# Shaping a nanobody against a phage ABA sandwich domain

The target was a bacterial phage ABA sandwich domain-containing protein.

Target sequence: MNMGLNERRKIKEMQEVTLPGRVKEIEEICGAPIPYQVDWESMADDGQALNFVDNISCHRLNMALRMICQDDMGKQAVREGLKEVKLKNVKDRESMSLSFTGGVLEMHCAYALGAGGMFSDGEIRQLLEQRL

Starting nanobody, numbered sequentially along the chain: QVQLVESGGGLVQAGGSLRLSCAASGSDGSILFMGWYRQAPGKERELVAAITSDGTTNYADSVKGRFTISRDNAKNTVYLQMNSLKPEDTAVYYCNFLFLERDGDTISPDSYWGKGTPVTVSS

All structures and binding effects here were predicted rather than measured, so experiments might show something different.

## The contacts at target Arg93 and Ser97

Arginine in place of binder Phe33 yielded a mutant predicted to grip the target far less firmly than the reference, meaning the best design so far, here the starting nanobody. Phe33, in CDR1, had rested against target Arg93, and the mutant had no reliable bound structure. Setting one positive charge beside another may have been the cause.

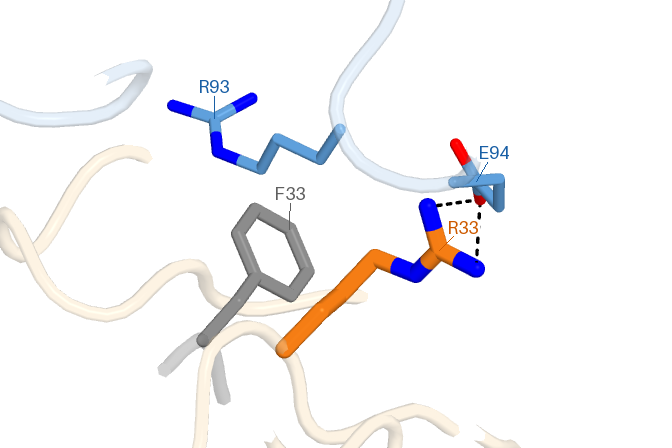
Arginine in place of binder Phe33 near target Arg93 and Glu94, with the old side chain gray, the new one orange and target residues blue. The close-ups each come from a single predicted structure, whose polar contacts are dashed; only those that persist from model to model count as bonds in the text.

With proline in place of binder Phe33 and phenylalanine in place of Ser108, the prediction was much looser binding. The original residues had touched target Arg93 and Ser97, respectively. This mutant could not be placed with confidence either, and the pair alone did not reveal which change was responsible.

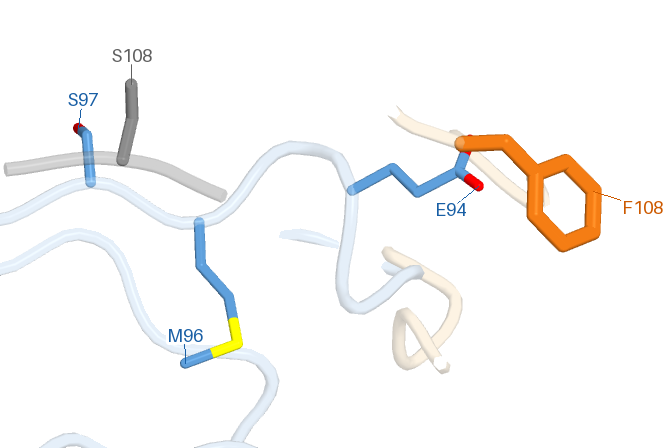
Phenylalanine in place of binder Ser108 near target Glu94, Met96 and Ser97, with the mutant laid onto the earlier design's pose.

## The center and rim of the binding loops

For isoleucine in place of binder Thr57, binding was expected to be on par with the reference's. Neither side chain made a lasting target contact from this CDR2 position, and the change was not kept.

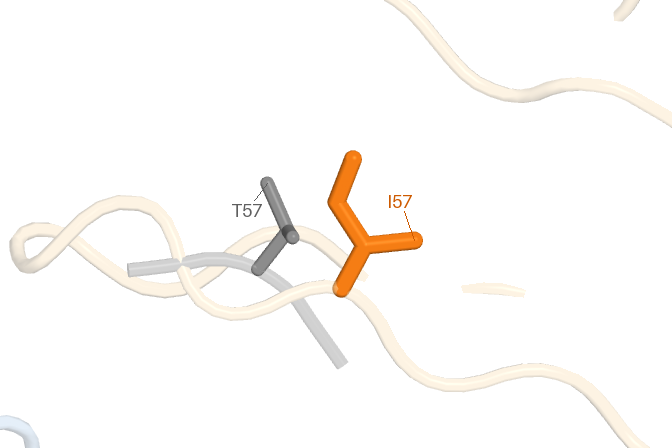
Isoleucine in place of binder Thr57, with no target residue close enough to draw.

In the mutant with glutamine in place of binder Thr106, the modelled interaction was weakened. This CDR3 threonine had lain against target Ser99. Glutamine reached target Ser97 as well, and binder Asp54 gained a salt bridge to target Arg60. These added contacts did not explain the loss.

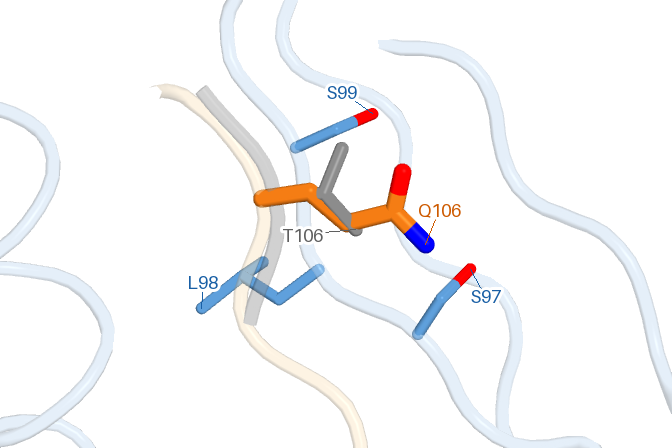
Glutamine in place of binder Thr106 beside target Ser97, Leu98 and Ser99.

The binder bearing glutamine in place of Leu32 was predicted to stick far worse than the reference. Leu32, in CDR1, had nestled against target Met96, and no dependable pose emerged without it. A polar amide was probably a poor partner for that hydrophobic methionine.

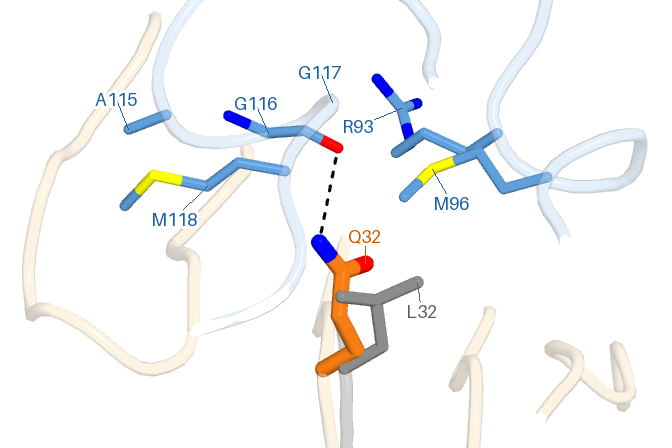
Glutamine in place of binder Leu32 among target Arg93, Met96, Gly116 and Met118.

The mutant with asparagine in place of binder Asp105 and tyrosine in place of Ser111 showed much weaker computed binding. Asp105 had paired backbones with target Phe100, hydrogen-bonded to target Thr101 and formed a salt bridge with target Arg131, whereas Ser111 had only grazed target Glu94. Losing the negative charge was a plausible cause, but the mutant had no trustworthy pose and neither change was tried alone.

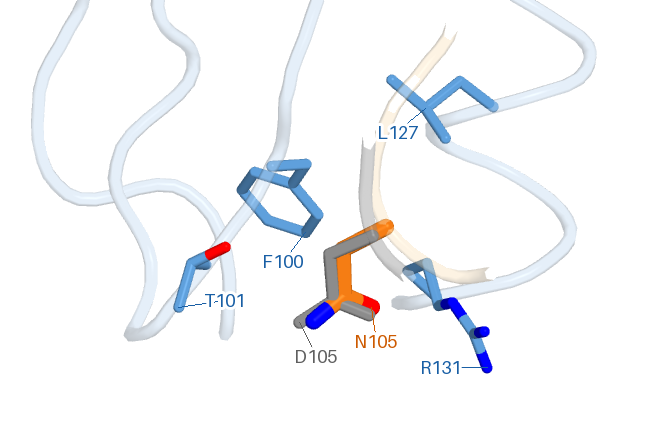
Asparagine in place of binder Asp105 near target Phe100, Thr101, Leu127 and Arg131.

Isoleucine in place of binder Thr52, with threonine in place of Asn58, gave a mutant predicted to hold on about as firmly as the reference. Isoleucine leaned on target Gly116 just as Thr52 had, while position 58 made no consistent contact in either form.

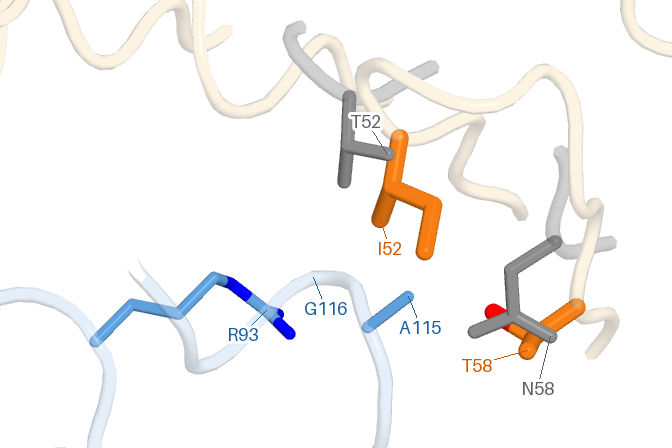
Isoleucine in place of binder Thr52 and threonine in place of Asn58, shown with target Arg93, Ala115 and Gly116.

When threonine was introduced in place of binder Asp28, predicted binding held steady. Neither residue engaged the target persistently, which suggested that this CDR1 charge mattered little. The starting nanobody remained the reference.

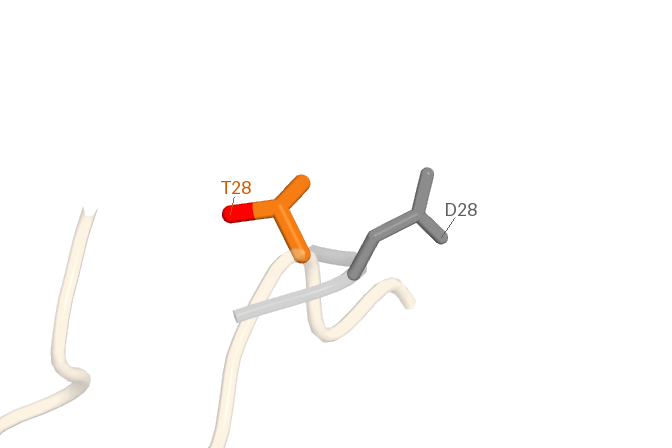
Threonine in place of binder Asp28, with no target residue close enough to draw.

## Facing the target's helices

For tryptophan in place of binder Leu98, binding was expected to be stronger than the reference's. Leucine had touched target Arg93, and tryptophan covered both Arg93 and Glu94, while binder Pro109 shifted its contact from Glu94 to Arg93. The broad ring probably offered more surface to these long side chains. This mutant became the reference.

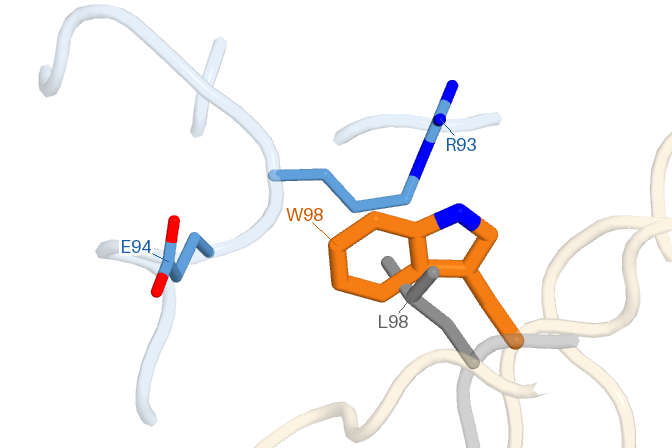
Tryptophan in place of binder Leu98 beside target Arg93 and Glu94.

With arginine in place of binder Ser30 and leucine in place of Arg102, the modelled interaction was strengthened. Ser30 had only brushed target Glu123, but arginine formed a salt bridge with it and a hydrogen bond to the backbone of target Met118. Leu102 gave up a hydrogen bond and packing with target Gln130, merely skimming that helix, while binder Ile107 gained contact with target Glu123.

The new charge pair seemed the likelier source of the gain, though the changes were not tested separately. Both were carried into the new reference.

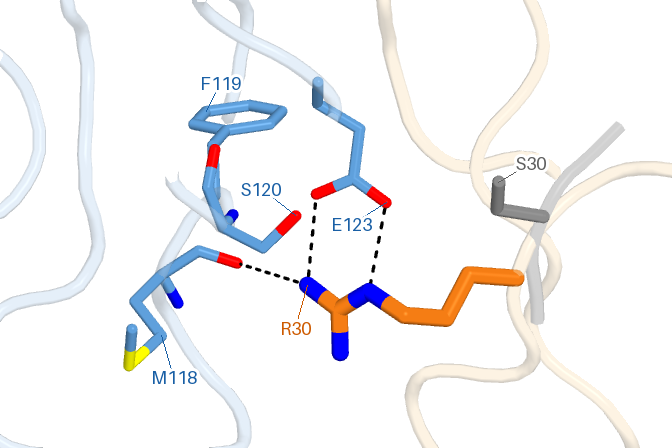
Arginine in place of binder Ser30 near target Met118, Phe119, Ser120 and Glu123.

## The surface from target Arg93 to Ser97

The binder bearing arginine in place of Phe33 and phenylalanine in place of Ser108 was predicted to stick worse than the reference. Their packing against target Arg93 and Ser97 gave way to glancing contacts with target Glu94 and Met96, respectively. Binder Trp98 also lost its hold on Arg93.

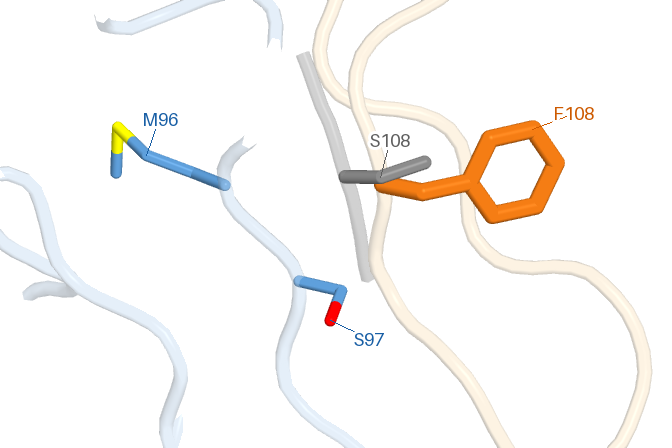
Phenylalanine in place of binder Ser108 near target Met96 and Ser97.

The mutant with only arginine in place of binder Phe33 showed weaker computed binding than the reference. Again Arg33 scarcely reached target Glu94, and both it and binder Trp98 were parted from target Arg93. New contacts did not compensate: a salt bridge from binder Asp54 to Arg93, and packing of binder Leu102 against target Gln126. This change was thus harmful by itself, probably by disrupting the aromatic packing around Arg93.

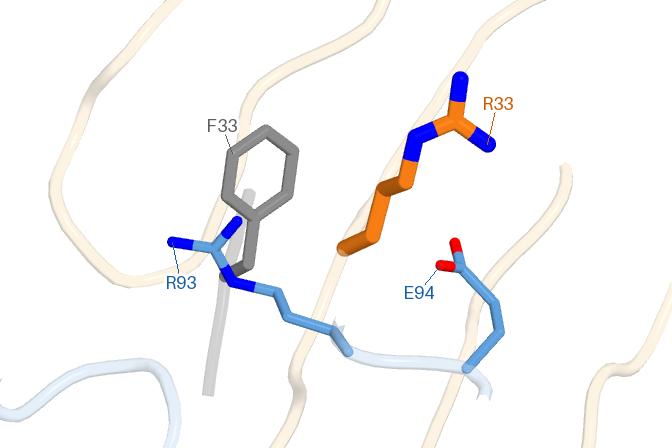
Arginine in place of binder Phe33 near target Arg93 and Glu94.

Tryptophan in place of binder Phe33 yielded a mutant predicted to grip far less firmly than the reference. It still lay against target Arg93, so the contacts did not explain the drop. Taken together, the changes at position 33 suggested a need for phenylalanine's particular size and shape.

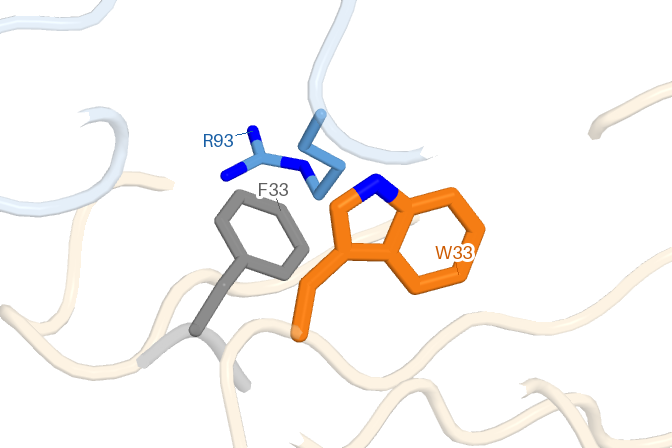
Tryptophan in place of binder Phe33 beside target Arg93.

With only phenylalanine in place of binder Ser108, the prediction was steady binding. Contact with target Ser97 was traded for a faint touch on target Met96, and the change was not kept. Its neutrality pointed to position 33 as the likely culprit in both double mutants that had included it.

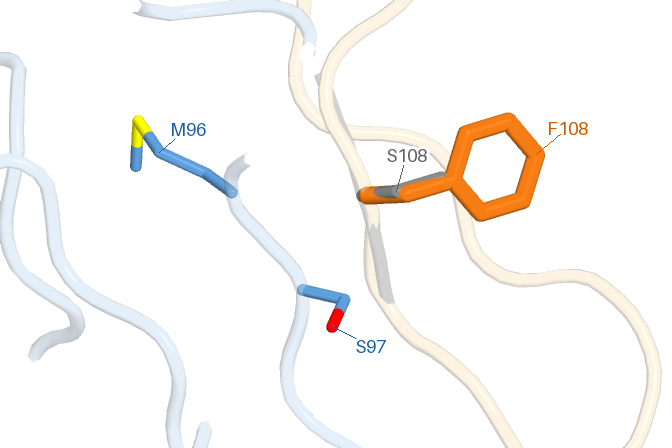
Phenylalanine in place of binder Ser108 beside target Met96 and Ser97.

## Within CDR3

For isoleucine in place of binder Phe99, binding was expected to be stronger than the reference's. Neither residue made stable contact with the target, so the effect was presumably indirect, perhaps through the way CDR3 settled. Binder Leu102 gained packing against target Gln130. Binder Asp105 lost its hydrogen bond to target Thr101, but pressed against target Arg131 and recovered the salt bridge seen in the starting design. The change was kept.

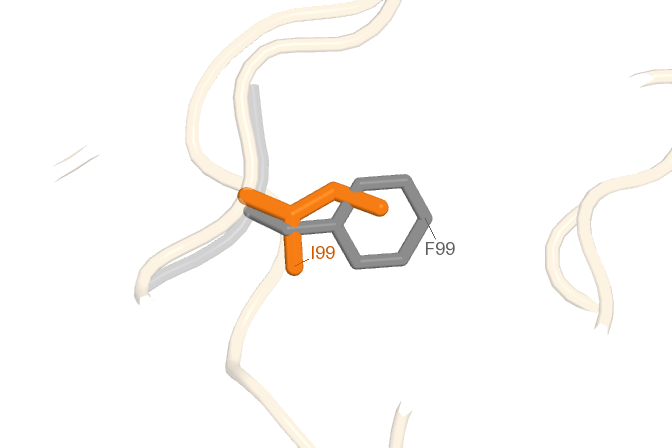
Isoleucine in place of binder Phe99, with no target residue close enough to draw.

## The interface as a whole

That mutant was the best design overall, carrying Arg30, Trp98, Ile99 and Leu102. It was predicted to bind far better than the starting nanobody, with a confidently modelled interface.

Final sequence: QVQLVESGGGLVQAGGSLRLSCAASGSDGRILFMGWYRQAPGKERELVAAITSDGTTNYADSVKGRFTISRDNAKNTVYLQMNSLKPEDTAVYYCNFWILELDGDTISPDSYWGKGTPVTVSS

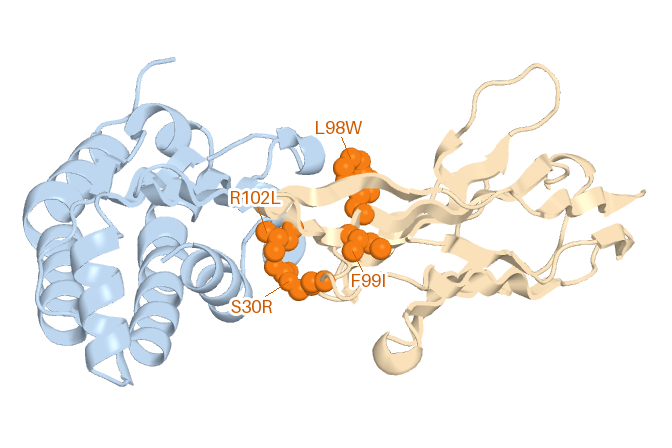
The whole final complex, with the target pale blue, the binder pale orange and the side chains that differ from the start as orange spheres.

The predictions favored a nonpolar cluster around target Arg93, Glu94 and Met96, built from binder Leu32, Phe33, Trp98 and Pro109. They also favored complementary charges, with binder Arg30 facing target Glu123 and binder Asp105 facing target Arg131, although the evidence for each came from paired changes.

Along the target's strand, binder Asp105 and Ile107 made backbone hydrogen bonds to target Phe100 and Leu98, and the hydrophobic side chains of binder Leu100 and Ile107 met target Phe119. Isoleucine was preferred to phenylalanine at binder position 99 despite making no steady contact, while binder positions 28, 52, 57, 58 and 108 tolerated the changes tried without benefit.

In the binder, the predictions argued against glutamine at 32 or 106, against replacing Phe33 with a charged or bulkier residue and, less certainly, against proline at 33 or removing the charge of Asp105.